We started from an 86-residue minibinder with four helices, set against a DUF2190 family protein from a Bacteroidota bacterium. Modelling gave this starting design no definite place to sit on the target.

Target sequence: MAGVSNYEPYASNAEGLTQVLIDLKDTMAGKTVYAVAGFGALAFENVTQGAALYSRSSDGKVGLARAAGTLDEATVVGFAQTAKNTGEEVRVLTVGVLATSGLDAGDPFYLATGYGGITSTPPSTAGQYLVRVGEASTTANLIIQLEPPILLS

Starting binder: MHINKYMSDEEIEEYKKEYGEDGEELISLKKELIEEVKKAKDKILPEEHISILDFLIAIFEIILPGSNDLAIKHALNIVKEIKKLL

Predicted starting complex, target first:
């Protein structure tokens, strides 16, 4: 049996709301519940596993975030848990640990200037956004710590 | 402080319209949740259980401004309602 994540994002629909209500009821009754890791949202474009995502203000659908775009595009709401195509529901990780690869252990990570990426070398160009998204605990695990964008001057 | 005052008629109708048959289940679950909250109000809950409410509010508030998703909006409202009752 493969390893089991400690977190499961809520679906963005009636099924997800049902689970929120069940988890809240169990919590109020004194039972232990899993930590909430995020939410589900429809993708407006193809997203790869581990891509940094933003929520489009016109319809709430998610797509690839970047630091070299608009404020909306720089406002990271989480990471794609798995790859998804346009129109599919992507489970968006907002807290906890993102499984990925190619990280520098111990380093803080930031939203990259390209679509959906993260980098340990923060953007420095005026007009771009500085967006810390977490810290690498290993070469394959990002501890998610989403911060609001800071406009570089 | 009556148990039957957990949802307004307008809120019940909204759930039925927006979620169809799933709306009946959601209404029932919210009733059960409010009953558990009222029981918990007379007790000292572990701090971990209270802090999960703050955690959920933080998550949902991060995503709600860019979303028109009614389920997320309802979830946020419910968490805030529970915290206010405690």
């Amino acid at each position: 049996m493969a390893g089991v994540s400690n977190y499961e994002p809520y679906a963005s629909n009636a099924e997800g709301l049902t689970q929120v209500l069940i988890d809240l009821k169990d919590t109020m009754a004194g039972k232990t519940v899993y930590a909430v890791a995020g939410f589900g949202a429809l993708a407006f474009e193809n997203v790869t596993q581990g891509a940094a995502l933003y929520s489009r203000s016109s319809d709430g659908k998610v797509g690839l975030a970047r630091a070299a775009g608009t404020l909306d595009e720089a406002t990271v709401v989480g990471f794609a848990q798995t790859a998804k195509n346009t129109g599919e529901e992507v489970r968006v990780l907002t807290v906890g640990v993102l499984a990925t690869s190619g990280l520098d252990a111990g380093d803080p990570f930031y939203l990259a200037t390209g679509y959906g990426g993260i980098t340990s070398t923060p953007p420095s160009t005026a007009g771009q956004y500085l967006v810390r998204v977490g810290e690498a605990s290993t070469t394959a695990n990002l501890i998610i710590q989403l911060e609001p964008p800071i406009l570089l001057s | 402080m009556h148990i039957n005052k957990y949802m307004s008629d307008e809120e019940i109708e909204e759930y039925k319209k927006e979620y169809g048959e799933d709306g009946e289940e959601l209404i029932s679950l919210k009733k059960e949740l409010i009953e558990e909250v009222k029981k918990a109000k007379d007790k000292i809950l572990p701090e971990e259980h209270i802090s999960i409410l703050d955690f959920l509010i933080a998550i949902f508030e991060i995503i709600l401004p860019g979303s028109n998703d009614l389920a997320i909006k309802h979830a946020l409202n419910i968490v805030k309602e529970i915290k206010k009752l405690l």

Nothing here was measured: the structures and the verdicts on binding were all predictions. Each mutant was made from the current lead, at first the starting design, and compared with it.

## Mutant 1

The variant carrying p.Asp22Trp, p.Ile52Asn and p.Asn68His, modelled with the target, seemed a weaker binder than the current lead. It put a large aromatic ring in helix 2, a polar amide in helix 3 and a histidine in a loop. Neither design docked convincingly, so we had no contacts to explain the drop.

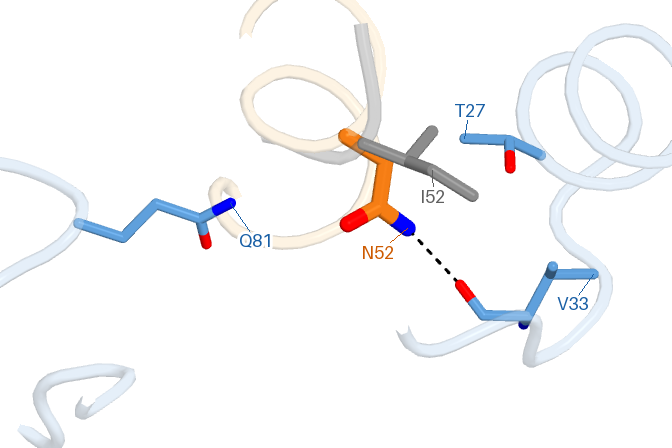
The p.Ile52Asn site near target Thr27, Val33 and Gln81, with the old binder overlaid on the new pose, the old side chain gray, the new one orange and target residues blue. These views use one predicted model apiece and draw its polar contacts as dashes; the text goes by what most predictions agree on, which may be fewer bonds.

## Mutant 2

The predicted outcome of p.Ala71Ser was a loss of binding. Serine added a hydroxyl in helix 4, but the binder's placement remained uncertain and the cause was unclear. We kept the starting design.

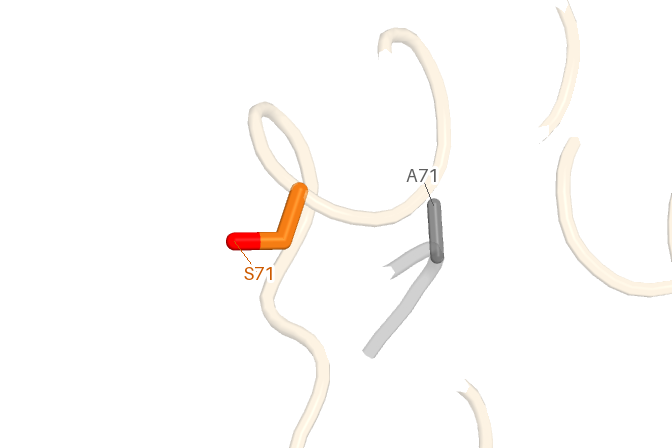
The p.Ala71Ser site, with the old binder overlaid on the new pose and no target residue close enough to draw.

## Mutant 3

The prediction for p.Phe60Tyr, p.Gly66Lys and p.Val79Phe placed this mutant far above the current lead. Now we had an interface to look at. In helix 3, Tyr60 hydrogen-bonded to the backbone of target Gly38 and lay against Phe39. Lys66 hydrogen-bonded to the backbone of target Ser55 and rested along Ser55 and Ser57. In helix 4, Phe79 covered target Val20 and Leu24.

Tyrosine's hydroxyl and lysine's long, amine-tipped chain offer hydrogen bonds that the old side chains could not, which may have helped fix the orientation. We could not divide the credit, and all three were carried forward.

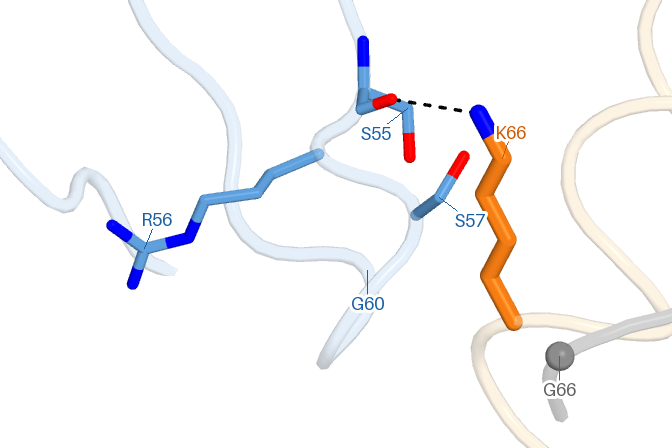
The p.Gly66Lys site with target Ser55, Arg56, Ser57 and Gly60, the old binder overlaid on the new pose.

## Mutant 4

With p.Phe55Gln, p.Ile59Gln and p.Tyr60Leu, predicted binding came out far weaker than for the current lead, and the pose became unreliable. All three sat in helix 3. Phe55 had touched target Gln145, while Ile59 had nestled among target Val77, Thr94 and Leu146. Glutamine probably suited that largely nonpolar surface poorly, and leucine lacked the hydroxyl for Tyr60's hydrogen bond.

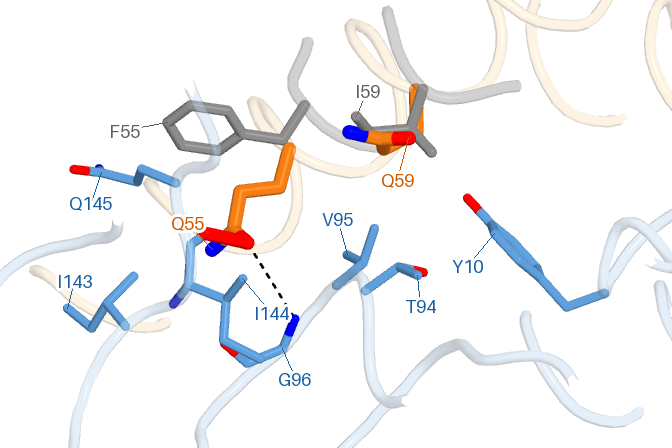
The p.Phe55Gln and p.Ile59Gln sites, with target residues including Thr94, Val95, Ile144 and Gln145.

## Mutant 5

Next we examined p.Ile44Gly, which enhanced predicted binding. Neither residue at this loop position kept a consistent contact with the target. However, the neighbouring Leu45 now reached target Met28, while binder Glu36 lost contact with target Ala29. Glycine's flexibility may have let the loop settle closer. This mutant became the current lead.

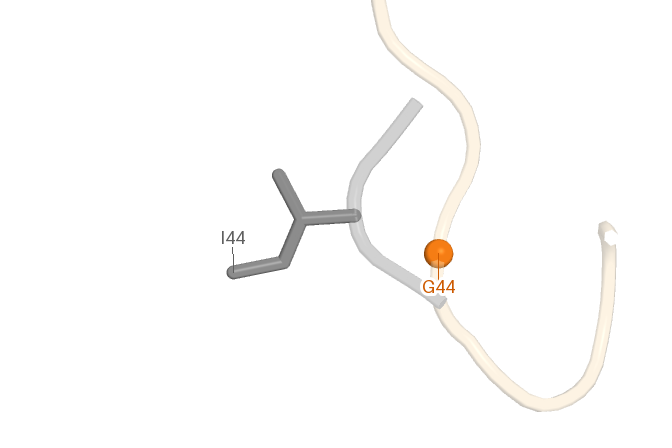
The p.Ile44Gly site, with the old binder overlaid on the new pose and no target residue within drawing range.

## Mutant 6

The modelled variant with p.Leu33Ala, p.Glu36Ala and p.Ile52Leu appeared a much weaker binder. In helix 2, Leu33 had lain against target Leu24 and Lys25, and Glu36 against Lys25. The alanines only grazed the target, and binder Leu29 also lost Lys25. Position 52 made marginal contact either way, so thinner packing along helix 2 was the likelier cause.

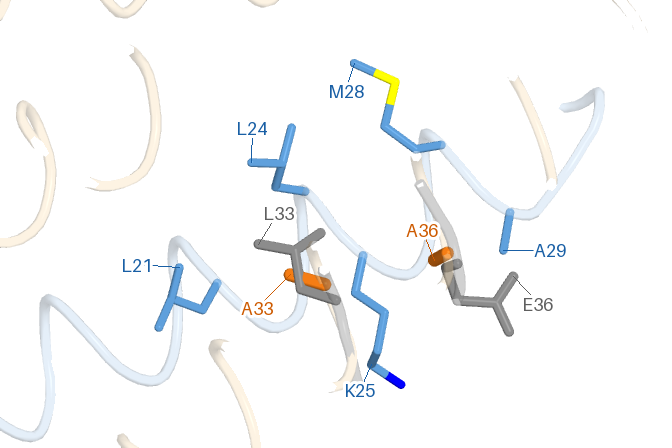
The p.Leu33Ala and p.Glu36Ala sites with target Leu21, Leu24, Lys25, Met28 and Ala29.

## Mutant 7

The computed outcome of p.Tyr19Leu, p.Glu25Gln and p.Phe55Met was a large loss of binding. Tyr19, in helix 1, had covered target Ala14 and Leu17, but leucine made no lasting contact. Binder Gln25 just brushed target Thr18, and Met55 kept phenylalanine's partners, target Val95, Gln145 and Leu146. Binder Leu26 also left target Ala14 and Thr18. Despite gains elsewhere, this end of the interface seemed to loosen, perhaps for want of the tyrosine ring.

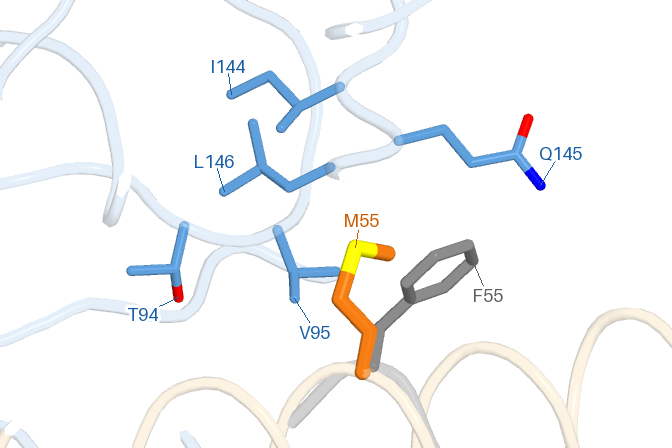
The p.Phe55Met site with target Thr94, Val95, Ile144, Gln145 and Leu146.

## Mutant 8

Modelling put p.Leu29Glu, p.Glu36Lys and p.Ile62Thr far below the current lead, with no dependable pose. Leu29 had fitted among target Thr18, Leu21, Ile22 and Lys25, a mostly greasy spot where a carboxylate would be costly to bury. Lys36 put a positive charge where glutamate had met target Lys25, and Thr62 shrank the side chain that had touched target Thr75. Any of these could have contributed.

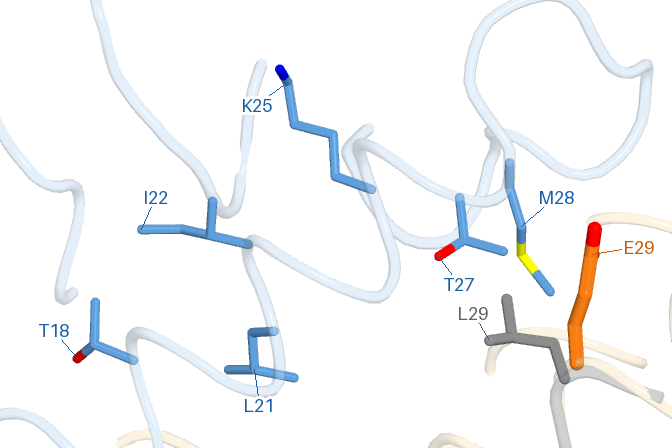
The p.Leu29Glu site, with target residues including Thr18, Leu21, Ile22 and Lys25.

## Mutant 9

With p.Leu29Ile, p.Ala40Tyr and p.Phe79Thr, binding was predicted to be much weaker, and the docking again became uncertain. Isoleucine branches nearer the backbone and may have fitted Leu29's niche badly. Tyrosine may have been too bulky where Ala40, in helix 2, had skimmed target Met28. Threonine removed the ring that had met target Val20 and Leu24. We could not separate these effects.

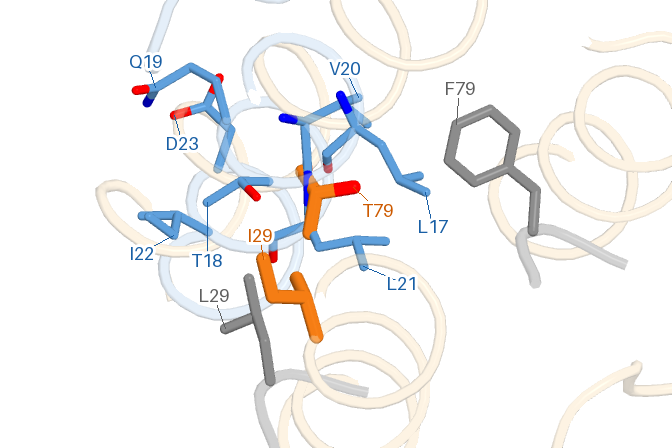
The p.Leu29Ile and p.Phe79Thr sites beside target Leu17 through Asp23, with the variant overlaid on the earlier pose.

## Mutant 10

We then examined p.Phe79Ala, which left predicted binding essentially unaffected. The contacts with target Val20 and Leu24 disappeared, while binder His49 picked up target Gly30 and binder Ile72 picked up target Phe39. So the ring looked dispensable here, and its removal alone was unlikely to explain the previous mutant. The current lead kept Phe79.

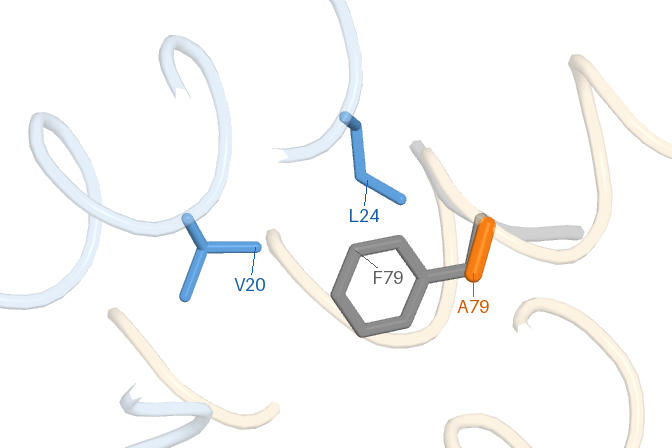
The p.Phe79Ala site with target Val20 and Leu24.

## Mutant 11

The p.Ser51Ala variant, modelled in complex with the target, looked a far weaker binder. Neither side chain at this helix 3 position held a contact with the target, and the only difference was that binder Glu36 regained target Ala29. The contacts did not explain the result. The serine hydroxyl may have mattered within the binder itself.

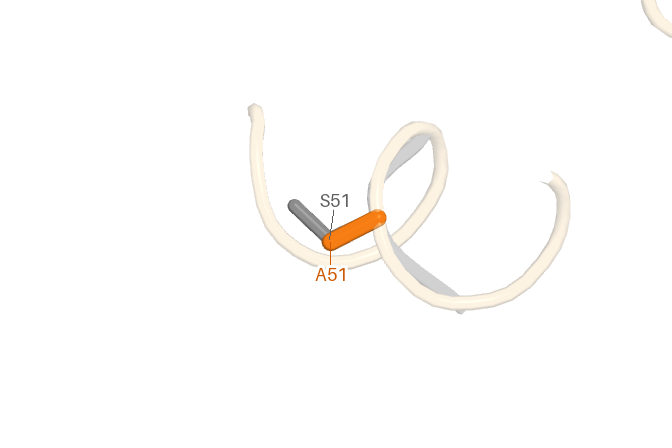
The p.Ser51Ala site, with no target residue near enough to show.

## Mutant 12

The expected outcome of p.Glu36Ser, p.Val37Ala and p.Ile62Ala was a steep loss of binding. These side chains had rested on target Lys25, Met28 and Thr75, respectively. With all three shortened, the binder no longer had a well-defined position, plausibly because helices 2 and 3 lost packing together.

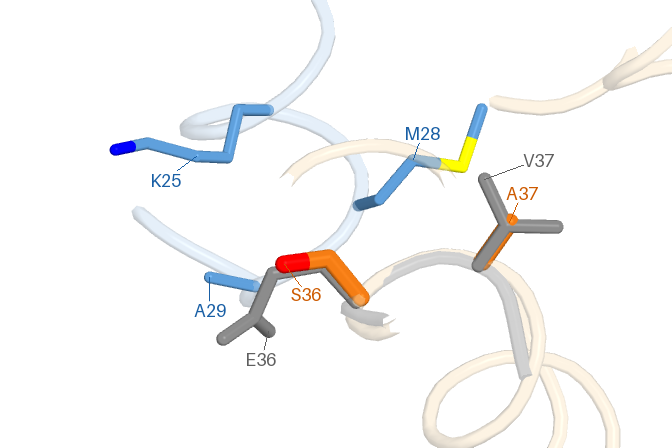
The p.Glu36Ser and p.Val37Ala sites with target Lys25, Met28 and Ala29, the variant overlaid on the earlier pose.

## Mutant 13

The prediction for p.Glu18Asn, p.Glu25Lys and p.Ala71Tyr fell far below the current lead. Position 18 stayed clear of the target, and the binder's new Lys25 reached target Thr18. Where Ala71 had touched target Asn13, tyrosine spread over Ser12, Asn13 and Ala14. But binder Tyr19 lost target Ala14 and Leu17, and binder Leu26 lost Ala14. The new ring may have crowded out more useful contacts.

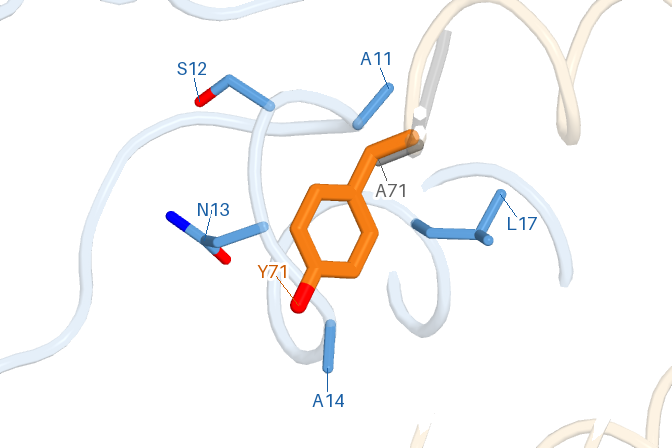
The p.Ala71Tyr site with target Ala11, Ser12, Asn13, Ala14 and Leu17.

## Mutant 14

With p.Phe55Gln, p.Leu56Phe and p.Lys66Arg, modelled binding came out weaker than for the current lead. Gln55 only skimmed the strand surface that phenylalanine had covered. Phe56 kept target Val95 but lost Leu24. Arg66 preserved lysine's hydrogen bond to target Ser55 and its salt bridge to target Asp72, although a backbone hydrogen bond with target Gly60 disappeared. Each site gave something up, so none could be singled out.

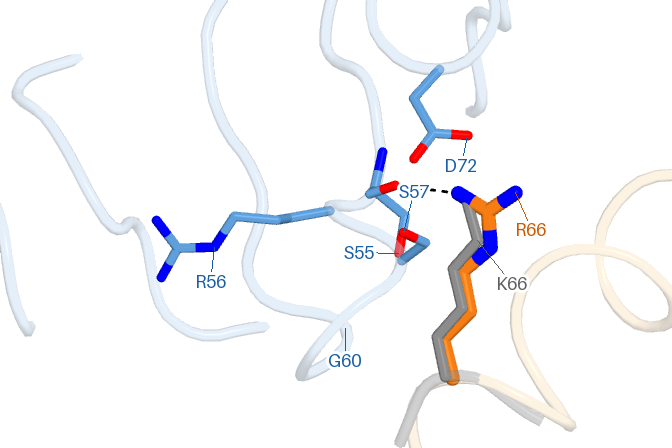
The p.Lys66Arg site with target Ser55, Arg56, Ser57, Gly60 and Asp72.

## Mutant 15

Here we examined p.Ile52Met, and predicted binding hardly moved. Isoleucine had only brushed target Leu24 and Thr27, whereas the longer, flexible methionine settled against Thr27 and Val95. Closer packing here brought no evident benefit, so we retained Ile52.

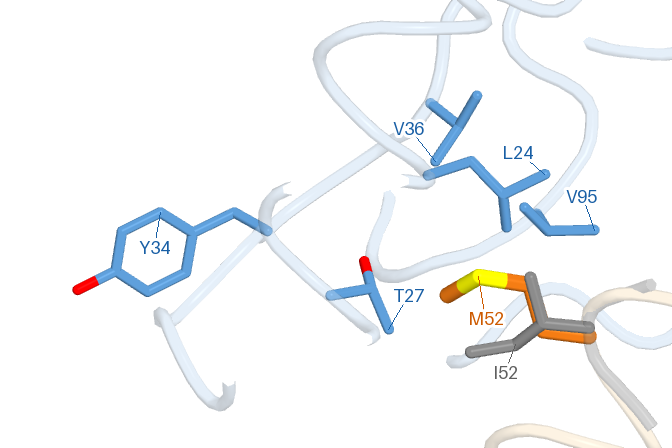
The p.Ile52Met site with target Leu24, Thr27, Tyr34, Val36 and Val95.

## Mutant 16

Modelled with the target, the variant bearing p.Glu18Asp, p.Phe55Leu and p.Ile63Val seemed a weaker binder. Position 18 still made no stable contact. Leu55 retained target Val95, Gln145 and Leu146, and Val63, in helix 3, retained target Phe39 and Val77. The partners therefore offered no explanation, though smaller side chains may have filled the same spaces less well.

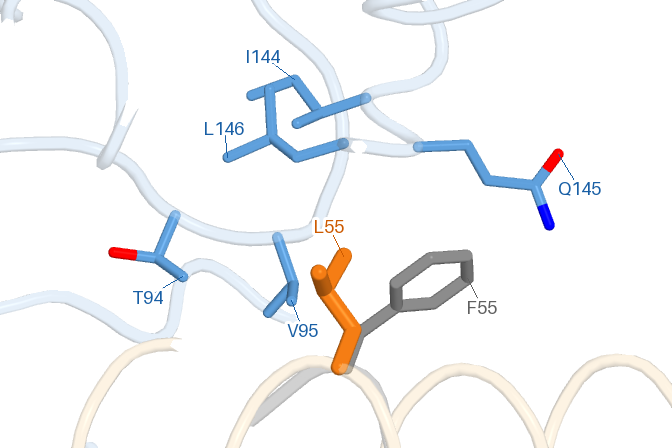
The p.Phe55Leu site with target Thr94, Val95, Ile144, Gln145 and Leu146.

## Mutant 17

The predicted outcome of p.Glu32Gln was no real change in binding. In helix 2, Glu32's salt bridge to target Lys25 gave way to a hydrogen bond from a side chain of similar length. The charge appeared unnecessary when a polar contact remained. The current lead stayed as it was.

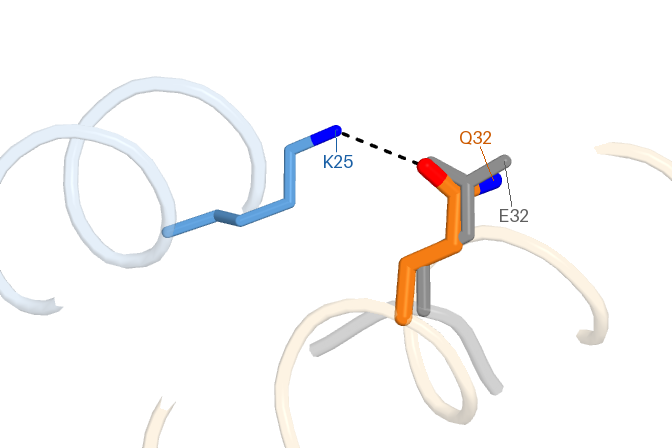
The p.Glu32Gln site with target Lys25.

## Mutant 18

Computation ranked p.Glu32Asp, p.Ile63Ala and p.Ile82Val well below the current lead, a large drop. The shorter Asp32 scarcely reached target Lys25, and position 82, in helix 4, remained a marginal contact. Ala63 left target Phe39 and Val77 and met Pro9 as the whole binder shifted. Binder Phe55, Leu56 and Ile59 lost target Gln145, Val95 and Val77, respectively. Ile63 may have helped seat helix 3, though we never changed it alone.

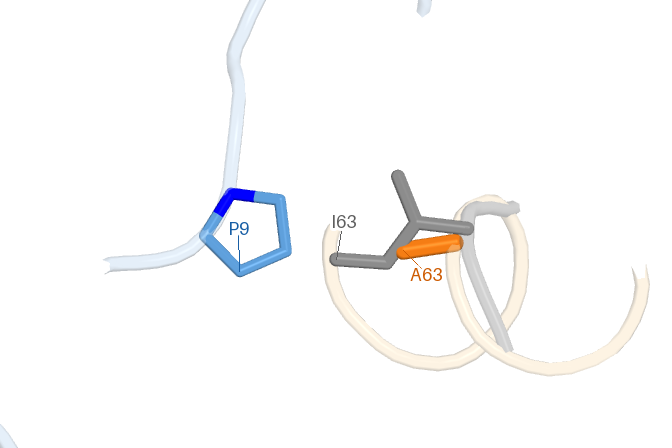
The p.Ile63Ala site with target Pro9, the old binder overlaid on the new pose.

## Mutant 19

With p.Glu25Ala, p.Ala58Phe and p.Ala71Ser, predicted binding came out stronger than for the current lead. Binder position 25 stayed off the target, and Ser71 touched target Asn13 as alanine had. In helix 3, Ala58 had made no regular contact, but phenylalanine extended onto target Leu146, Glu147 and Pro148. Binder Glu36 also gained target Met28 and Ala29, and His49 gained target Gly30.

The ring's new packing was an appealing explanation, but it was not isolated. Notice also that p.Ala71Ser alone had lowered predicted binding in the starting design, so its role here remained open. All three were carried forward.

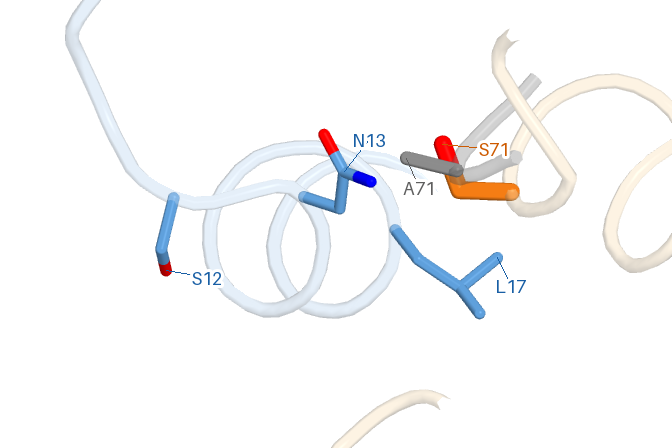
The p.Ala71Ser site with target Ser12, Asn13 and Leu17.

## The resulting design

That mutant was the best overall, with a confidently modelled interface and predicted binding far stronger than at the start. It carried p.Glu25Ala, p.Ile44Gly, p.Ala58Phe, p.Phe60Tyr, p.Gly66Lys, p.Ala71Ser and p.Val79Phe.

Final binder: MHINKYMSDEEIEEYKKEYGEDGEALISLKKELIEEVKKAKDKGLPEEHISILDFLIFIYEIILPKSNDLSIKHALNIFKEIKKLL

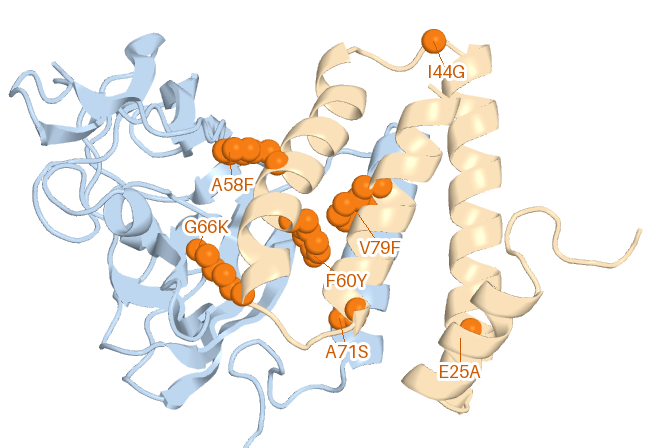
The whole final complex, with the target pale blue, the binder pale orange and the side chains that differ from the start as orange spheres.

## What the target wanted

The predictions favored a binder covering two surfaces, though much of the evidence came from combined substitutions. Along the target's helical stretch from Asn13 to Ala29, they favored an aromatic Tyr19 and nonpolar Leu26, Leu29, Leu33 and Val37. Target Lys25 was best met by long acidic side chains at binder positions 32 and 36, with glutamine also acceptable at 32. A flexible Gly44 accompanied Leu45's approach to target Met28.

On the target's strands and adjoining loops, they favored a substantial hydrophobic face on helix 3: Phe55, Leu56, Phe58, Ile59, Ile62 and Ile63, against target Phe39, Thr75, Val77, Val95 and Gln145 through Pro148. Beside these, Tyr60 and Lys66 supplied hydrogen bonds to the target backbone at Gly38 and Ser55.

Binder positions 52 and 79 tolerated methionine and alanine, respectively. What the predictions argued against was shrinking the central packing residues or making them polar, putting lysine at binder position 36, adding bulky rings at 40 or 71, and replacing Ser51 with alanine, even though that serine made no steady contact with the target.